# Tuning an antibody Fv against a Kitasatospora DUF7683 domain-containing protein

The target is a DUF7683 domain-containing protein from Kitasatospora, or possibly one domain of it: MIWVVLGFNRSDDELVVEWTLPPSFDEASAAELVGPWPDLIGSSFPLSDDQLPVIEELIGVKADGAQVSYFLEAQQGQHEVRSPRQST

The starting Fv has heavy (HC) and light (LC) chains, each numbered sequentially: VH: EVQLVQSGAEVKKPGESLKISCKGSGYDFLTSSMGWVRQMPGKGLEWMGLIFPRFSIPEYSPSFQGQVTISADKSITTAYLQWSSLKASDTAMYYCARANLASPEILASWGQGTLVTVSS VL: DIVMTQTPLSSPVTLGQPASISCRSSQSLLYSDGNNYLSWLQQRPGQPPRLLIYEASNRASGVPDRFSGSGAGTDFTLKISRVEAEDVGVYYCMQALQFPFTFGGGTKVEIK

Backbone model:
Amino acid sequence: MIWVVLGFNRSDDELVVEWTLPPSFDEASAAELVGPWPDLIGSSFPLSDDQLPVIEELIGVKADGAQVSYFLEAQQGQHEVRSPRQST
Amino acid sequence: EVQLVQSGAEVKKPGESLKISCKGSGYDFLTSSMGWVRQMPGKGLEWMGLIFPRFSIPEYSPSFQGQVTISADKSITTAYLQWSSLKASDTAMYYCARANLASPEILASWGQGTLVTVSS
Amino acid sequence: DIVMTQTPLSSPVTLGQPASISCRSSQSLLYSDGNNYLSWLQQRPGQPPRLLIYEASNRASGVPDRFSGSGAGTDFTLKISRVEAEDVGVYYCMQALQFPFTFGGGTKVEIK
């Protein structure tokens, strides 16, 4: 199980961001960020303007909350090696 | 005003444990990672790792993984660097610095340093 | 790990004259946002490091304009246009593109 942040353009709902969170970010971390919901795994949770800076600090990315809606969710899969910023 | 205040100098013997601290103020402690940097006597700077206090998630440089523990207590806005068994080669100045990875000005704030001396 | 190579090791300079410090990274520091994640730090004798330059060329708050950074990709330069007595110390480049953050070996600037 991995945790990801998905970003959708507000203008056309196109998926434009998929950020994988660190392996040590777990269900307890997600509960602290978005609340201890019973369906924390299996639901997608919108991230507010107050929550986006937490993600930016955690993985060293820049969010654009004005143009992109971001959501936190659990997915099946494997973590890649983390970097605060990815080379292109 | 951001301030990082570190615990005082330490004189220790090999095999002893030690936990040094860095208290942050003047910013939201939960929103910034706190980094640790080692400077051995007469040498350059070495990145040890950081802690993201909100989730208590540490990240270690490979050279320091398993050698130290990085932690935080968010209730008192304090980060820690800890050894279970000191070696003479741990003699160094240790700095904390605010990583603030979401900001352009990474490591803009530094503690005053904690000198750790380990000798038999 | 990204290796940072800094030259010269020592830069003795006459007061009021320029100084130039070079930094080379083992891989590009250019990120997809168009920024080069290269910082310059100053460490005066007996003091903690101080951020001078971030993102290769931007001066941090309170840093005099005699300090300038340039470069991109793998090659970067810090220049001091007119060295003053307070500029004595060790200067480090640092990459903040990926963990572990890594530093150059340092350049000692001193007055001759």

Every structure and outcome here is a computer prediction, with nothing measured in a lab.

## Round 1

What happens when LC Y31W enlarges an aromatic ring in CDR-L1? Predicted affinity falls. The tyrosine rests against target R85 and Q86, whereas the variant cannot be placed reliably on the target, so the cause is unclear.

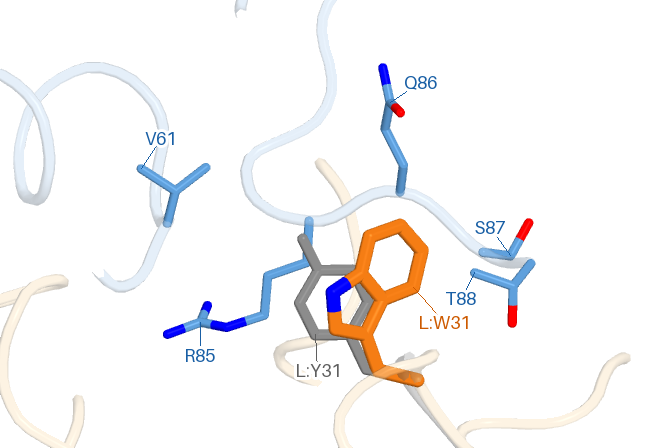
LC Y31W is overlaid on the earlier pose near target R85 and Q86, with the old side chain gray, the new one orange and the target blue. These views use one predicted model apiece and draw its polar contacts as dashes; some don't hold up in repeat predictions, and the text doesn't count them.

## Round 2

Does CDR-H2 suit the smaller, polar side chain of HC F55N? Computed binding goes down. The phenylalanine touches target F25, S29, E32, L33, V54 and L58, a largely hydrophobic patch. The variant's pose is uncertain, but asparagine probably covers such a surface poorly.

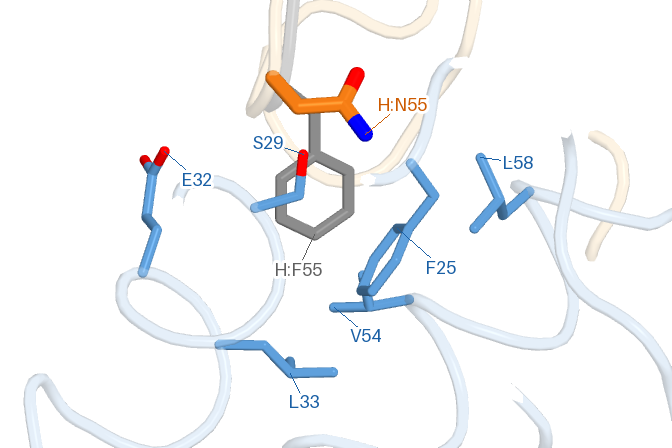
HC F55N is overlaid on the earlier pose beside target F25, L33, V54 and L58.

## Round 3

How do HC N100R and HC A102W fare together in CDR-H3? The pair is expected to hurt. Both original residues hydrogen-bond to target E57 through their backbones, and the alanine also touches target E56 and bonds to K62. Added bulk may crowd this site, but no dependable pose emerges, and this round cannot separate the substitutions.

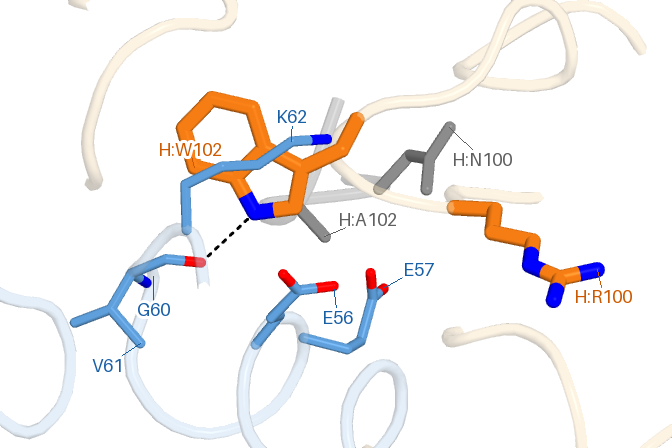
HC N100R and A102W appear with target E56, E57 and K62.

## Round 4

What about adding just a hydroxyl, with HC A102S? Predicted affinity holds steady, and the baseline keeps alanine. Serine preserves the contact with target E56 and the backbone bond to E57. It gains another hydrogen bond to E57 but loses the one to K62, perhaps an even trade.

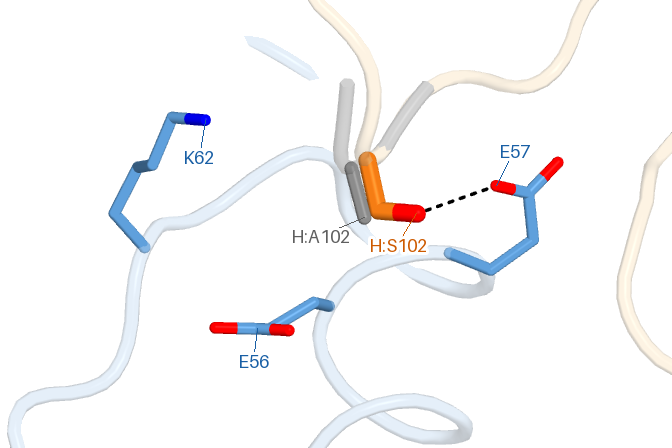
HC A102S sits beside target E56, E57 and K62.

## Round 5

Does removing a CDR-L3 ring with LC F99L matter? Computed binding is about the same, so phenylalanine stays. Both side chains lie against target P84, suggesting that this contact needs hydrophobic surface more than aromaticity.

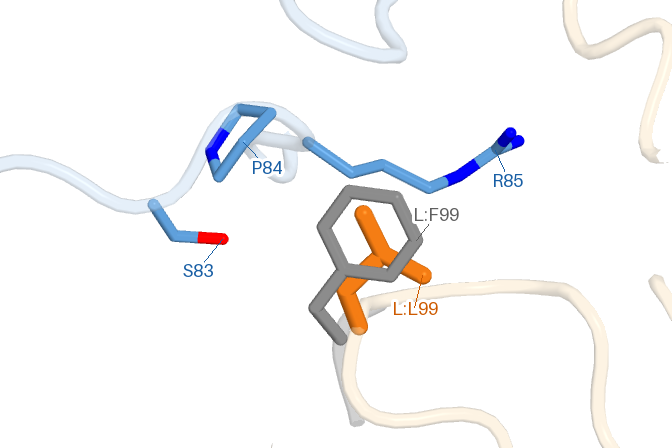
LC F99L is shown near target P84, with the old binder overlaid on the new pose.

## Round 6

What follows from combining HC F52P in CDR-H2 with HC A102E? The variant is predicted to bind more weakly, and its placement is unreliable. Proline removes a ring that covers target E57 and L58, while glutamate brings negative charge toward target E56 and E57. Either could be responsible.

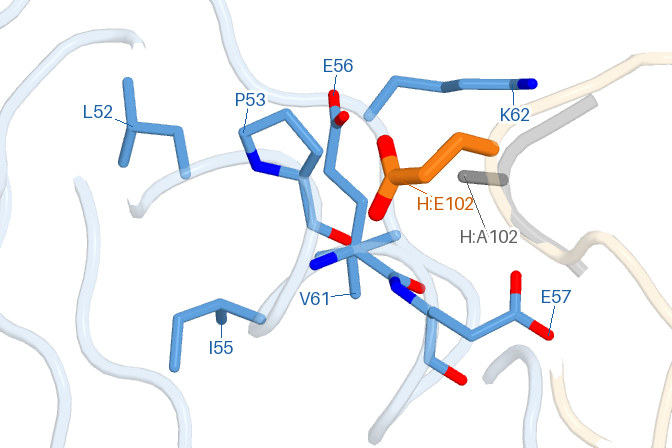
HC A102E is overlaid on the earlier pose near target E56, E57 and K62.

## Round 7

How does trading a charge for a ring in CDR-H2, with HC R54Y, turn out? Predicted affinity rises sharply, and this becomes the baseline. Arginine touches only target V54. Tyrosine keeps that contact, adds target E32 and L33, and hydrogen-bonds to the E32 backbone. A ring with a polar tip seems well matched to hydrophobic helix surfaces bordered by accessible backbone.

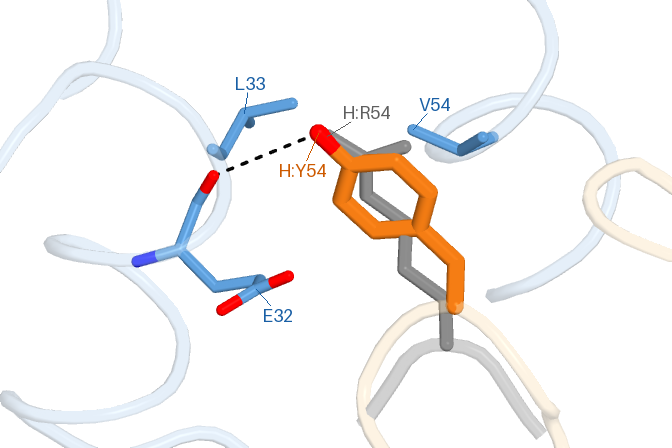
HC R54Y is drawn with target E32, L33 and V54.

## Round 8

Is there a case for a larger ring there, with HC Y54W? Computed binding goes down steeply. Tryptophan still meets target L33 and V54 but loses both the packing and the hydrogen bond at E32. Aromatic bulk alone apparently cannot replace tyrosine.

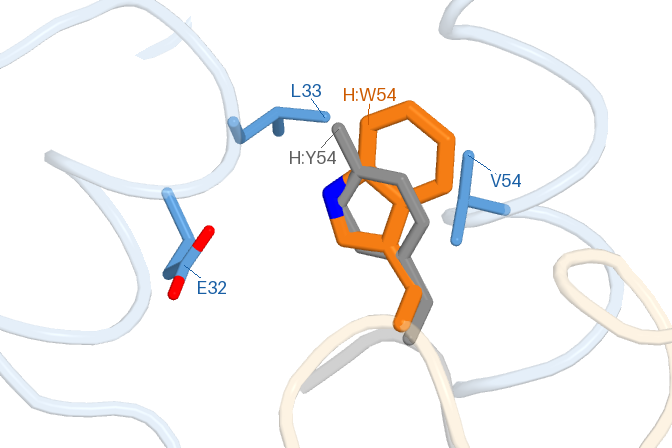
HC Y54W faces target E32, L33 and V54.

## Round 9

What does stiffening CDR-H3 with HC A102P do? Predicted affinity decreases. Proline touches target E56 and E57, but the backbone bond to E57 disappears, as expected for a residue with no amide hydrogen. HC N100 also loses its bond to E57, and LC Y31 loses bonds to the backbone of target R85 and Q86. These losses plausibly explain the decline.

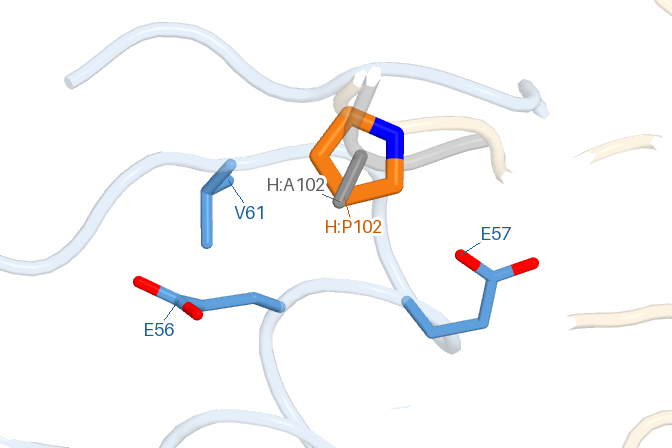
HC A102P appears beside target E56, E57 and V61.

## Round 10

Can a branched aliphatic side chain serve in CDR-H2, with HC Y54I? The substitution is expected to hurt. Isoleucine reaches only target V54, giving up E32 and L33, probably because it is shorter and lacks a hydroxyl. LC Y31 also loses its bond to the target R85 backbone.

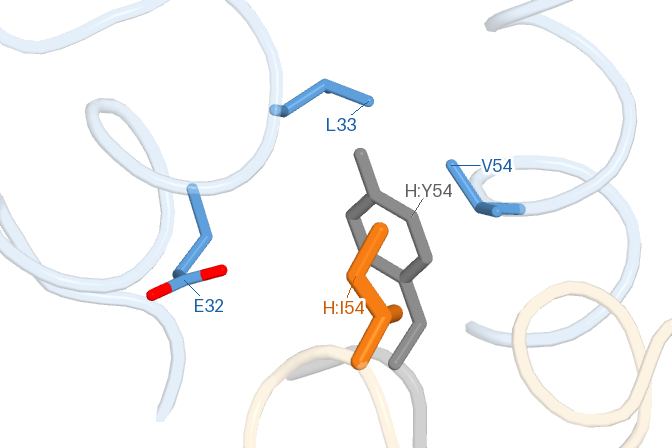
HC Y54I is shown with target E32, L33 and V54.

## Round 11

What comes of replacing a CDR-L1 glycine through LC G34V? Computed binding goes up, and valine joins the baseline. Neither residue makes lasting contact with the target. Elsewhere, HC A102 gains contact with target K62, LC Y31 loses bonds to the backbone of target R85 and S87, and LC F101 leaves target P84. Valine may reshape the loop, but the contacts do not explain the gain.

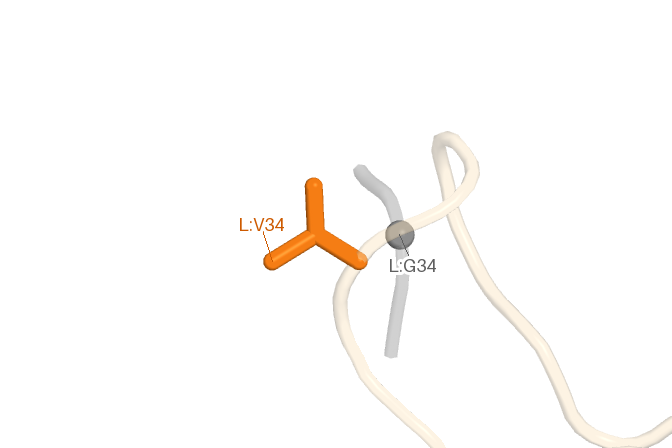
LC G34V is shown with no target residue close enough to draw.

## Round 12

How does HC N100R behave on its own? Predicted affinity hardly moves, and asparagine stays. Arginine only grazes target E57, and the backbone bond is lost. This hints that HC A102W is the problem in round 3, although the baseline has since changed.

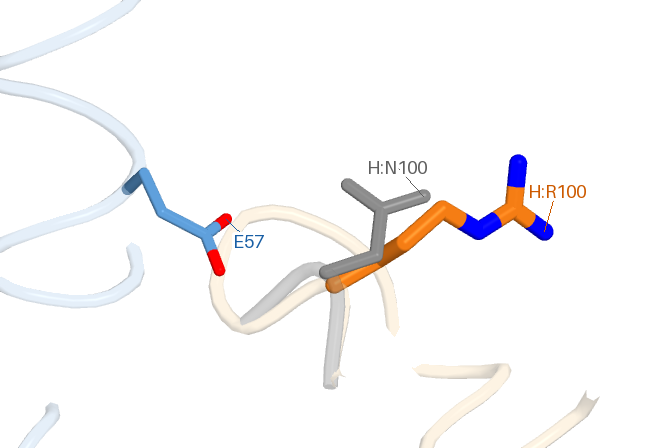
HC N100R is drawn next to target E57.

## Round 13

What if LC Y37L in CDR-L1 accompanies LC A96R in CDR-L3? The variant is predicted to bind more tightly, and both enter the baseline. Leucine maintains tyrosine's contact with target R85. Arginine loses alanine's backbone bond to R85 and puts a like charge nearby, normally a liability, while HC L101 also loses its bond to R85.

Meanwhile, the LC L97 backbone gains a bond to target S83, and LC F101 returns to target P84. These gains may outweigh the costs, but neither substitution can take individual credit.

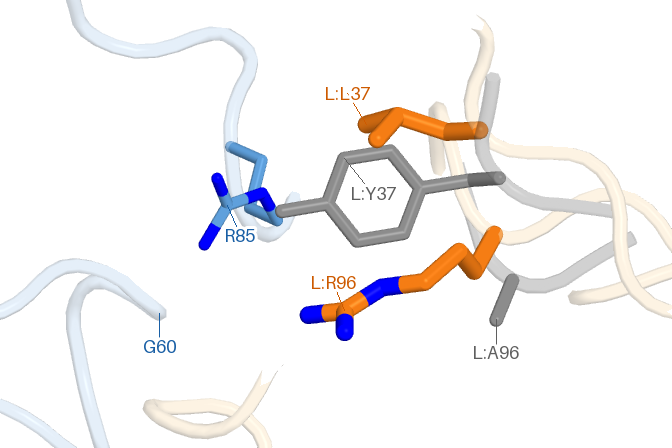
LC Y37L and A96R appear with target G60 and R85.

## Round 14

Does shortening a CDR-L3 side chain with LC Q98S make a difference? Computed binding stays level, and the baseline stands. Glutamine only brushes target S83 and P84, and serine's contacts with these and R82 are just as faint, so little seems to be at stake.

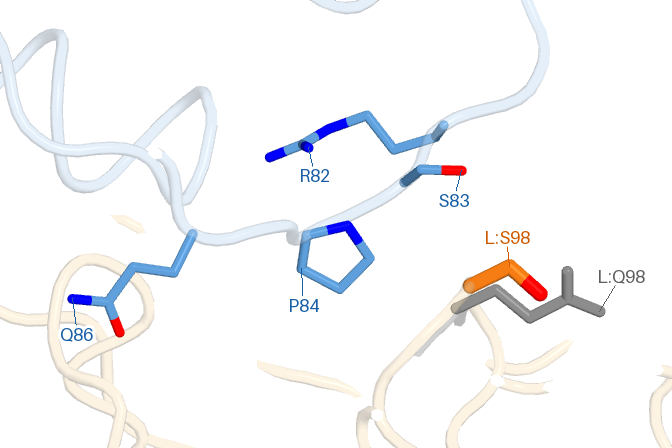
LC Q98S lies near target R82, S83 and P84.

## Round 15

What does HC N100R do alongside the revised light chain? Predicted affinity is again essentially unchanged, so it is not adopted. This time arginine retains the backbone bond to target E57, an interaction that needs no particular side chain.

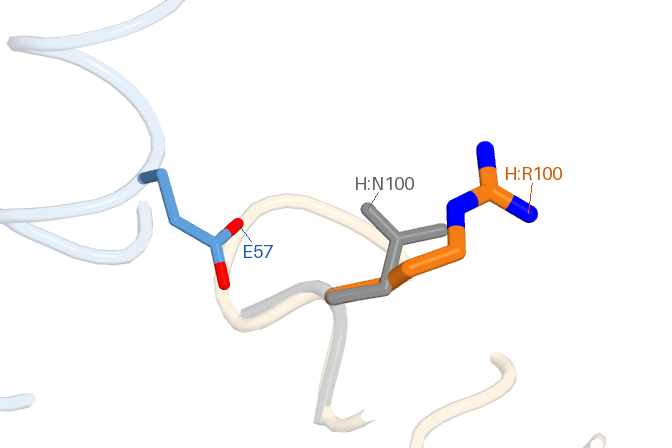
HC N100R is shown beside target E57.

## Round 16

And how does HC Y54I fare in this baseline? Predicted affinity falls a long way. Isoleucine again keeps only target V54, losing L33 and both interactions with E32. LC R96 is no longer close to target R85, but any relief from repulsion evidently fails to compensate.

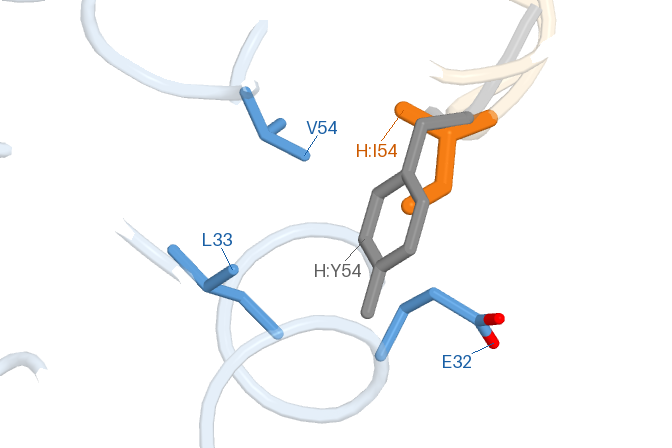
HC Y54I appears opposite target E32, L33 and V54.

## Round 17

What is the effect of a negative charge in CDR-H3, through HC N100E? Computed binding remains about the same, and asparagine is kept. The backbone bond to target E57 persists, suggesting that side-chain charge matters little here. LC L97 loses its bond to target S83, so that bond may not be essential.

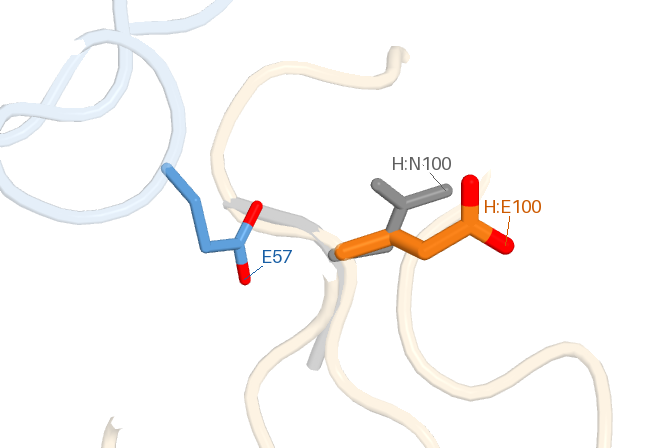
HC N100E is drawn with target E57.

## The resulting design and what the target wants

The best design carries HC R54Y with LC G34V, Y37L and A96R: VH: EVQLVQSGAEVKKPGESLKISCKGSGYDFLTSSMGWVRQMPGKGLEWMGLIFPYFSIPEYSPSFQGQVTISADKSITTAYLQWSSLKASDTAMYYCARANLASPEILASWGQGTLVTVSS VL: DIVMTQTPLSSPVTLGQPASISCRSSQSLLYSDVNNLLSWLQQRPGQPPRLLIYEASNRASGVPDRFSGSGAGTDFTLKISRVEAEDVGVYYCMQRLQFPFTFGGGTKVEIK

Its interface is modelled with confidence, and it is predicted to bind far more tightly than the starting Fv.

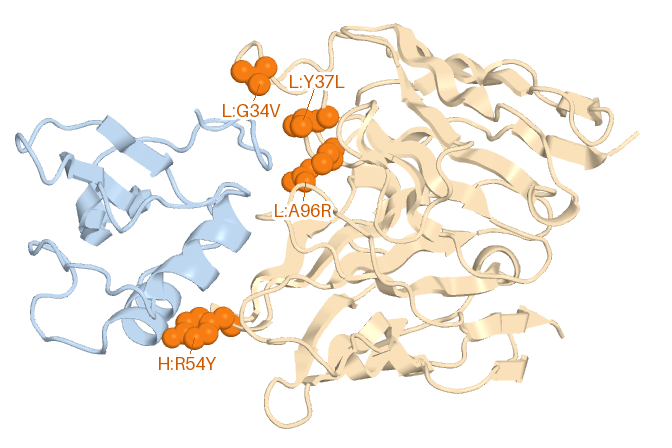
The whole final complex shows the target in pale blue, the binder in pale orange and the substituted side chains as orange spheres.

The predictions favor aromatic CDR-H2 residues over the hydrophobic patch formed by target F25, L33, V54 and L58. The clearest preference is tyrosine at HC 54, which both packs and bonds to the target E32 backbone, as arginine, tryptophan and isoleucine do not. Phenylalanine is favored over asparagine at HC 55. HC F52, HC I57 and the salt bridge from HC K74 to target E32 also contribute contacts, though none is tested alone.

Target E57 is held by HC S33 and the backbone of HC 100 to 102. HC 100 tolerates either charge, while HC 102 does best with small alanine or serine. The predictions argue against proline there and, less certainly, tryptophan or glutamate.

Along the target loop from S83 to Q86, they favor tyrosine over tryptophan at LC 31 and accept phenylalanine or leucine at LC 99. They also favor LC L37 and R96 as a pair, and valine over glycine at LC 34, just outside the contact surface.